# Changing a minibinder against PaaJ

The target is phenylacetate-CoA oxygenase subunit PaaJ from Bacillales.

Target sequence: METQIKVEEVWETLKQVKDPELPTVSIVEMGMVKDVRCHGQAVEVEIIPTFVGCPALELIKKDVVQHLKALFPEEQIKVRFVLDIPWTSDRISEEGRENLKKMGIAPPPREYQAGQKWIVKCPYCHSPKTVMENLFGPTACRSILYCTKCKNPFEAIKPV

Starting binder: SPPMSLRDVIEHIVVDFARISPGITEEDARELLEVLLKIAENTKDLDELMEKIKQESLKVIKKNYPDVKVDEEGLTRWIKHFFDIYERSKEENN

The predicted pose of the binder on its target:
Amino acid sequence: METQIKVEEVWETLKQVKDPELPTVSIVEMGMVKDVRCHGQAVEVEIIPTFVGCPALELIKKDVVQHLKALFPEEQIKVRFVLDIPWTSDRISEEGRENLKKMGIAPPPREYQAGQKWIVKCPYCHSPKTVMENLFGPTACRSILYCTKCKNPFEAIKPV
Amino acid sequence: SPPMSLRDVIEHIVVDFARISPGITEEDARELLEVLLKIAENTKDLDELMEKIKQESLKVIKKNYPDVKVDEEGLTRWIKHFFDIYERSKEENN
Repeated sequence: METQIKVEEVWETLKQVKDPELPTVSIVEMGMVKDVRCHGQAVEVEIIPTFVGCPALELIKKDVVQHLKALFPEEQIKVRFVLDIPWTSDRISEEGRENLKKMGIAPPPREYQAGQKWIVKCPYCHSPKTVMENLFGPTACRSILYCTKCKNPFEAIKPV
Repeated sequence: SPPMSLRDVIEHIVVDFARISPGITEEDARELLEVLLKIAENTKDLDELMEKIKQESLKVIKKNYPDVKVDEEGLTRWIKHFFDIYERSKEENN
């Protein structure tokens, strides 16, 4: 009766799972999905959290399960957080970066190295003439900045 | 797998610290780690330990961002989440 579900279909479903704090950006776009494995009627999804202390992790797990219930029996869905592999900001896809800018959130620079100065460009006008107003935004992973060129406040995701 | 040790928690805090304070050097991170491990060895009360971790973290942040506002309540919440994970690790480990 039940058909075998292809891994590609699981990945497509996961693109509908949004970060609760970044509603236009999926967990796939954020590079959080490490691996997907299917075994008959069972599925295992491995997720690298963007921050170990992120309070949204249980919400993400619940949302993944809710979406995958359309494909698998709930008891056969396993979601695991991988805590020993650090998420890096280079994992954010180009589509994710564009979606962040649409929200007024500056995406992190690529290939950031520890100790480099963090230069933030305005997500609206692309000017580097930005001033950091608060190291912490709504969460520890974001900062609050102001663009002195276009006079817009914005948030930025910290590189790692 | 074994439950997280207190040392593991401190190491995770320092690793993730670069994510909340971009521009921290490797040397600053190593020095912070050494200080925090000594504090952990000498502090038995968990609330007191978290406060000391916050204060040492703020010193490094203020060195790199001297003119930038820092939400200390946000930093407290961030540190607490690591210790919540630590506590859960002890309860749920196989």

All structures and outcomes here were computed, and no affinity was measured.

## Ala18→Gly + Ile85→Asn

This pair outperformed the starting design in silico and became the reference. Binder position 18, in helix 1, only grazed the target's Pro159 either way. In helix 4, Ile85 had packed against the target's Val52, whereas Asn85 just brushed Val52, Gly53 and Cys54. Binder Asp71 gained a backbone hydrogen bond to target Asn134, but other contacts with Val52 disappeared, leaving no clear explanation.

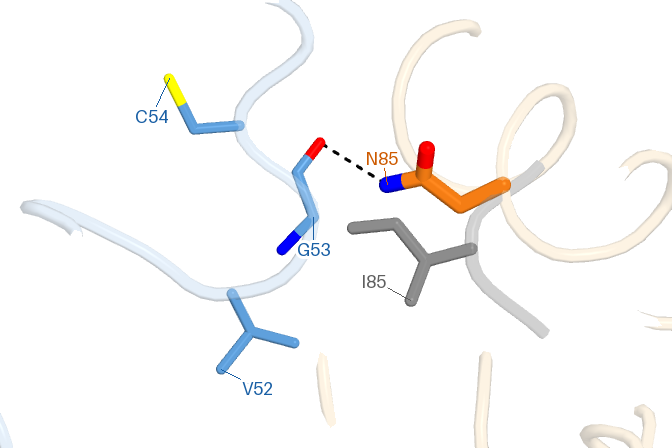
Ile85→Asn beside Val52, Gly53 and Cys54, with the old side chain gray, the new one orange and target residues blue. Only one of the repeated predictions is pictured each time, with dashes for its possible hydrogen bonds; a bond that most other predictions lack is treated as absent in the text.

## Lys69→Arg

Predicted affinity held about steady, and Lys69 stayed. Both versions of this binder loop residue packed against the target's Asn134 and hydrogen-bonded to Leu135 backbone to backbone, a link that needs no particular side chain.

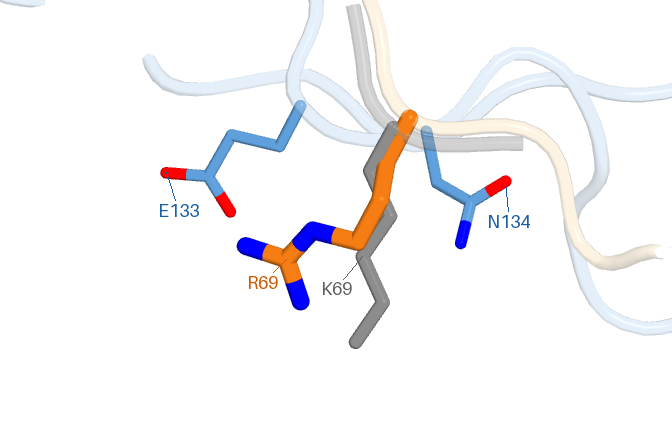
Lys69→Arg beside the target's Glu133 and Asn134.

## Arg19→Lys

This variant was expected to be a stronger binder and became the reference. In helix 1, arginine had rested against the target's Phe51 and Val160, while lysine kept only Val160. The slimmer side chain retained the positive charge, but the contacts did not explain its advantage.

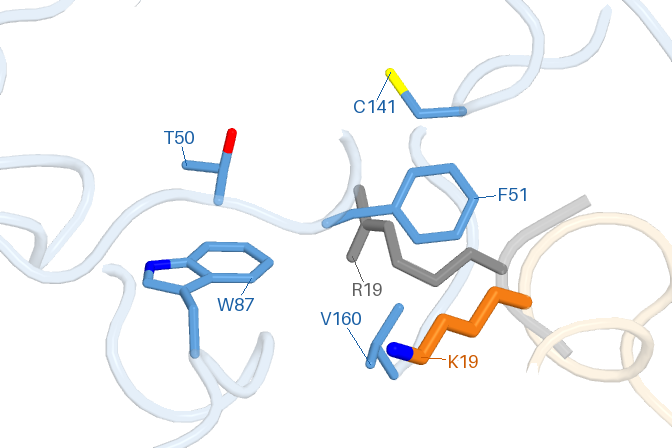
Arg19→Lys among the target's Thr50, Phe51, Trp87, Cys141 and Val160.

## Gly23→Glu + Lys62→Arg + His81→Asn

Predicted affinity decreased, and the changes were dropped. In a binder loop, Glu23 lost glycine's backbone hydrogen bond to the target's Tyr112, instead packing against Lys117 and Trp118 and bonding to the Trp118 backbone. Binder position 62 in helix 3 stayed clear of the target, and position 81 in helix 4 shifted its faint contact from Gly53 to Val52. No single change could be blamed.

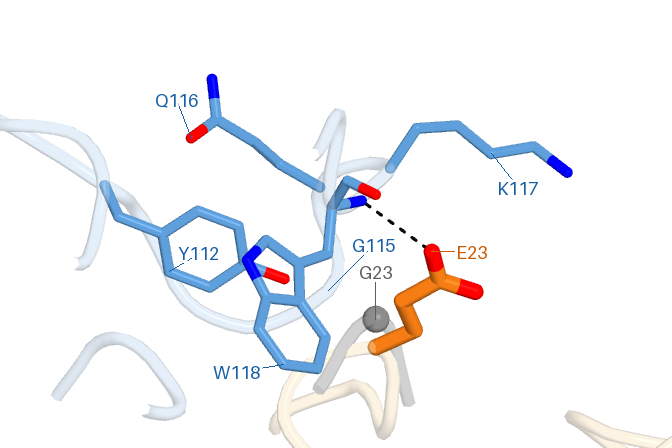
Gly23→Glu beside the target's Tyr112 and Gly115 through Trp118.

## Gly23→Glu + Lys69→Arg + Gly74→Lys

The trio performed much like the reference in silico and was not kept. Glu23 reached the target's Lys117 and Trp118 while retaining the Tyr112 bond, and Arg69 reproduced lysine's contacts. In helix 4, Lys74 lay along target residues Phe136 to Thr139, where glycine had scarcely touched Phe136. Binder Asp71 lost its bond to Asn134, so gains and losses may have canceled.

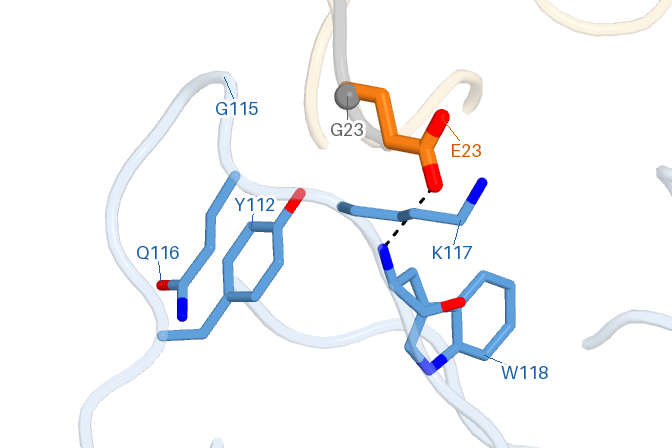
Gly23→Glu with target residues Tyr112, Lys117 and Trp118.

## Ile20→Val + Tyr65→Leu

Predicted affinity fell sharply, and the pair was discarded. Ile20 in helix 1 had packed against the target's Phe136, and Tyr65 in a binder loop against Met132 and Leu135. Shrinking both may have weakened hydrophobic packing, but the variant could not be placed reliably on the target, so its contacts were unknown.

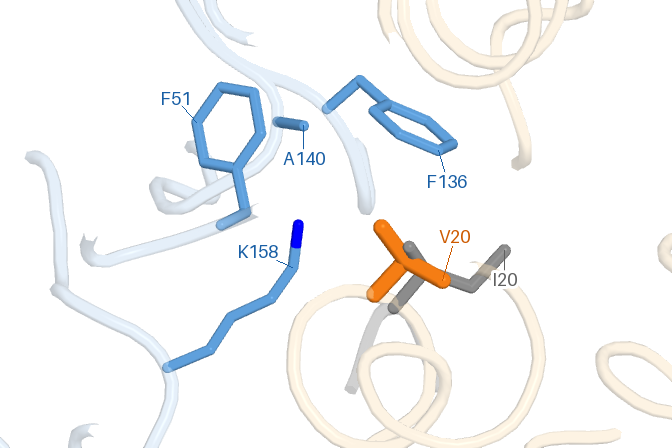
Ile20→Val near the target's Phe51, Phe136, Ala140 and Lys158.

## Lys19→Val + Asp71→Phe

This variant was expected to bind about as well as the reference, which stood. Val19 added the target's Phe51 to lysine's contact with Val160. In a binder loop, Phe71 kept the backbone bond to Asn134 but lost aspartate's packing against Phe136. More hydrophobic side chains brought no net benefit here.

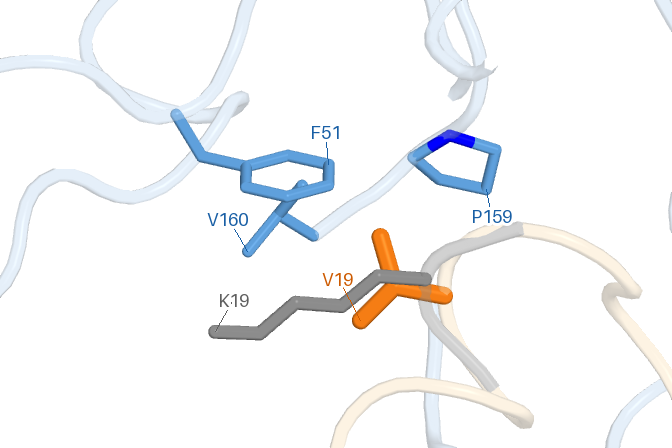
Lys19→Val beside the target's Phe51, Pro159 and Val160.

## Lys69→Phe + His81→Leu

The pair underperformed in silico and was set aside. Phe69 retained contact with the target's Asn134 and Leu135 but lost the backbone bond to Glu133, and binder Asp71 lost its bond to Asn134. Leu81 packed against target Pro55, where histidine had only skimmed Gly53. Poorer backbone pairing may have outweighed that gain.

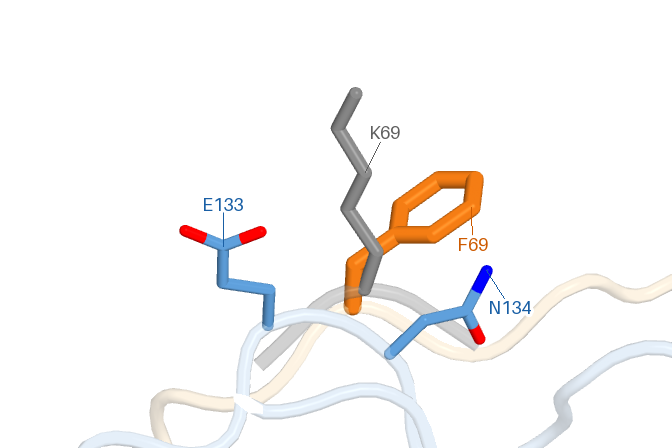
Lys69→Phe beside the target's Glu133 and Asn134.

## Lys19→Pro + Val68→Trp + Asp71→Glu

This variant was expected to be a much weaker binder and was dropped. With no trustworthy model of the complex, causes could only be inferred. Proline may have distorted helix 1 beside the target's Val160, and tryptophan may have crowded the site where the binder's loop residue Val68 met Met132, Asn134 and Leu135. Glu71 also lengthened a side chain that had rested on target Phe136.

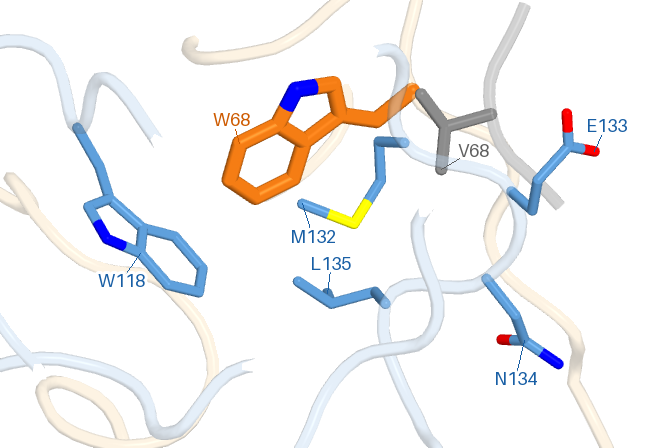
Val68→Trp near the target's Trp118 and Met132 through Leu135.

## Asp71→Ser + Leu75→Ala

Predicted affinity dropped steeply, so neither change was kept. Asp71 and helix 4's Leu75 had both packed against the target's Phe136, which their smaller replacements hardly reached. Backbone bonds to target Glu133 and Asn134 vanished, as did binder Ile61's packing on Leu135. Uncovering the aromatic ring probably loosened this whole patch.

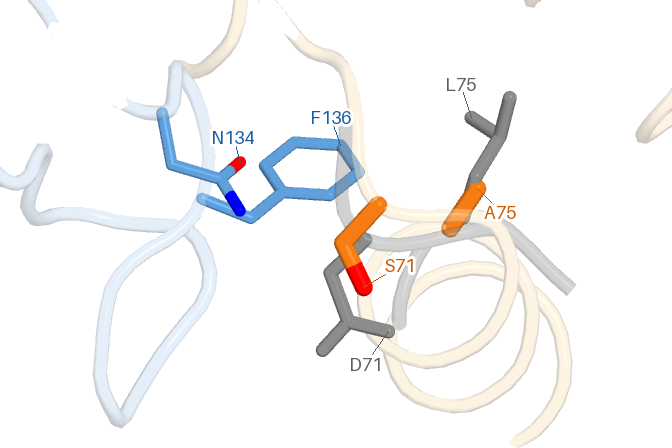
Asp71→Ser + Leu75→Ala beside the target's Asn134 and Phe136.

## Ile20→Thr

Threonine underperformed by a wide margin in silico and was rejected. It kept isoleucine's packing on the target's Phe136 and backbone bond to Lys158, and even added Phe51 and Ala140. The likely cost was placing a hydroxyl among nonpolar groups, which poorly replace the water it gives up.

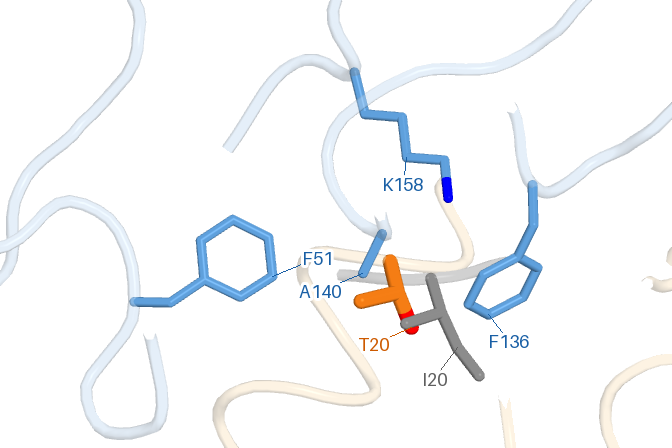
Ile20→Thr among the target's Phe51, Phe136, Ala140 and Lys158.

## Ile20→Lys

A far weaker binder was expected, and Ile20 stayed. Lysine preserved the bond to the target's Lys158 and extended the packing from Phe136 to Ala140 and Cys141. Its positive charge probably suited these hydrophobic surroundings poorly.

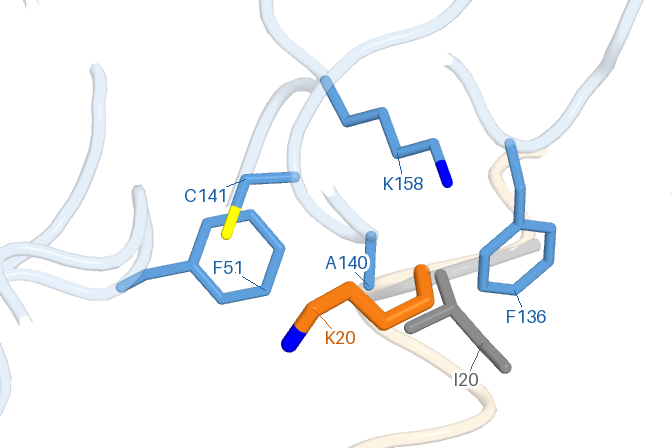
Ile20→Lys among the target's Phe51, Phe136, Ala140, Cys141 and Lys158.

## Gly74→Lys

Predicted affinity increased, making this the reference. Where glycine had barely reached the target's Phe136, lysine packed along Phe136, Gly137, Pro138 and Thr139 and hydrogen-bonded to the Gly137 backbone. Its long carbon chain and polar tip seemed to suit this loop. The benefit had apparently been masked earlier alongside Gly23→Glu and Lys69→Arg.

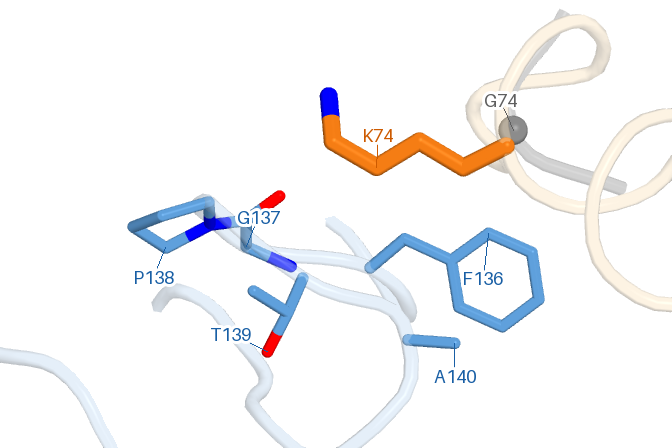
Gly74→Lys along the target's Phe136 through Ala140.

## Ser1→Gly + Ser21→Ala + Gly23→Glu

These changes underperformed in silico and were dropped. The binder's first residue had no lasting target contact, and loop position 21 only grazed target Leu135, before and after. Glu23 again traded its Tyr112 bond for contacts with Lys117 and Trp118, though binder Pro22 picked up bonds to Tyr112 and Gly115. The contacts offered no clear cause.

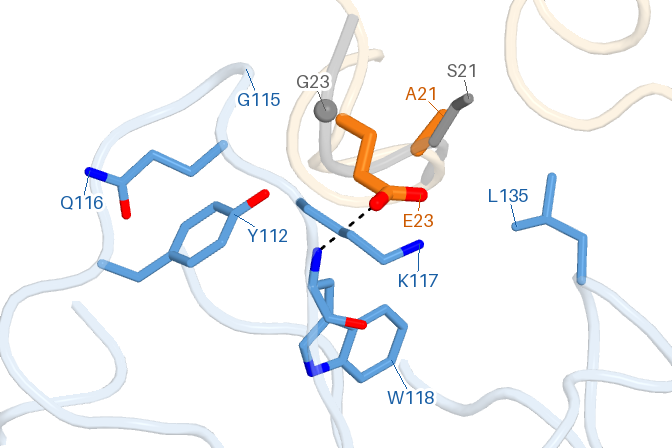
Gly23→Glu + Ser21→Ala with the target's Tyr112, Gly115 through Trp118, and Leu135.

## Ile20→Glu

Predicted affinity decreased greatly, and the reference was unchanged. Glutamate added a salt bridge to the target's Lys158 and packed against Phe51 and Ala140 as well as Phe136, while the binder's grip loosened around Glu133, Phe136 and Pro138. As with threonine and lysine, a polar group in this greasy site probably cost more than the new contacts repaid.

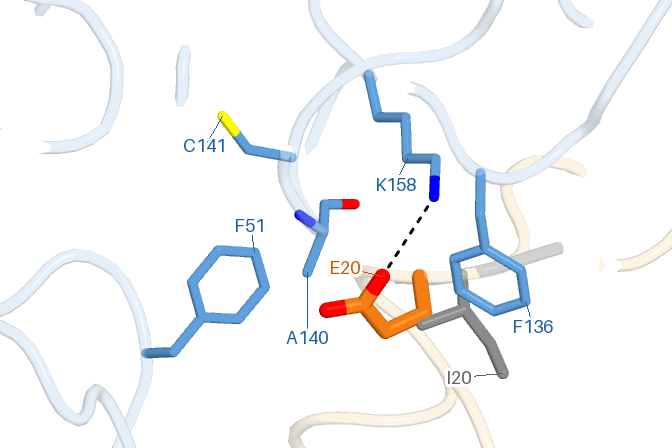
Ile20→Glu among the target's Phe51, Phe136, Ala140, Cys141 and Lys158.

## Gly23→Glu + Lys52→Arg + Ser89→Ile

This variant outperformed the reference in silico and replaced it. In helix 4, Ile89 packed against the target's Phe81 and Leu83, where serine had made no lasting contact. Glu23 kept the Tyr112 bond while adding Lys117 and Trp118, and binder position 52 in helix 3 remained off the interface. Binder Asp16 gained backbone contacts at target Val52 and Gly53. The new hydrophobic patch was a plausible cause, but Ser89→Ile was never tried alone.

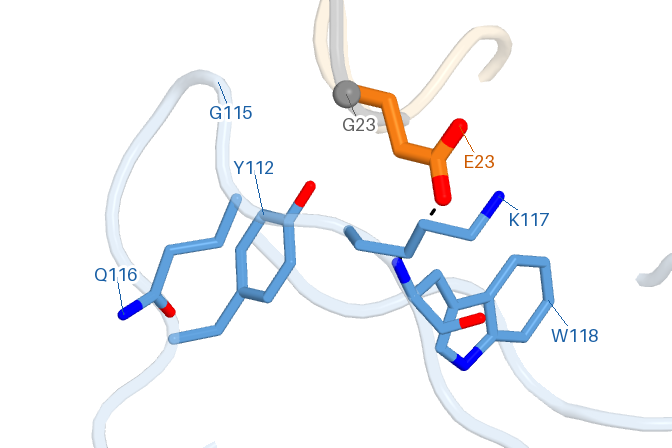
Gly23→Glu beside the target's Tyr112 and Gly115 through Trp118.

## The resulting design

That last variant was the best overall, with a confidently modelled interface and far higher predicted affinity than the start. It carried Ala18→Gly + Arg19→Lys + Gly23→Glu + Lys52→Arg + Gly74→Lys + Ile85→Asn + Ser89→Ile.

Final binder: SPPMSLRDVIEHIVVDFGKISPEITEEDARELLEVLLKIAENTKDLDELMERIKQESLKVIKKNYPDVKVDEEKLTRWIKHFFDNYERIKEENN

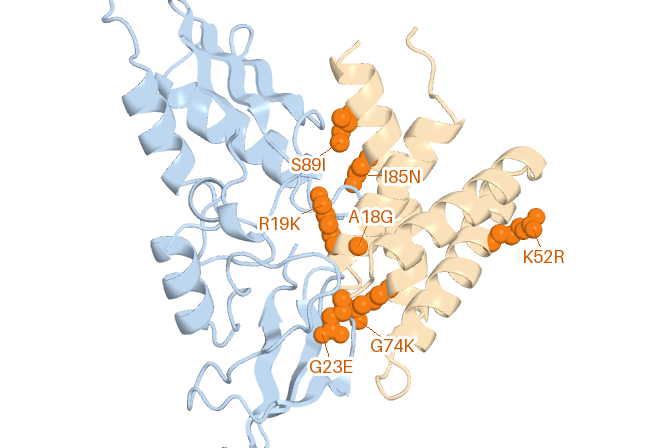
The final complex, with the target pale blue, the binder pale orange and changed side chains as orange spheres.

## What the target wants

The predictions favor hydrophobic cover around the target's Phe51, Leu135 and Phe136. Binder Ile20 was the clearest case, since threonine, lysine and glutamate each fared far worse despite added contacts. Tyr65, Val68 and Leu75 also look worth preserving, although they were only changed in combination. So does the backbone pairing of binder Lys69 with target Glu133 and Leu135.

Around that core, the predictions favor lysine at binder positions 19 and 74, each beneficial alone. Less certainly, they favor Asn85 hydrogen-bonding to the backbone of target Val52 and Cys54, and hydrophobic Ile89 against Phe81 and Leu83. Glu23 appeared in neutral or improved variants only when it kept its bond to target Tyr112.

They argue against polar or charged side chains at binder position 20 and against shrinking the residues that cover target Phe136, and they cast doubt on proline at binder position 19 and bulk at 68.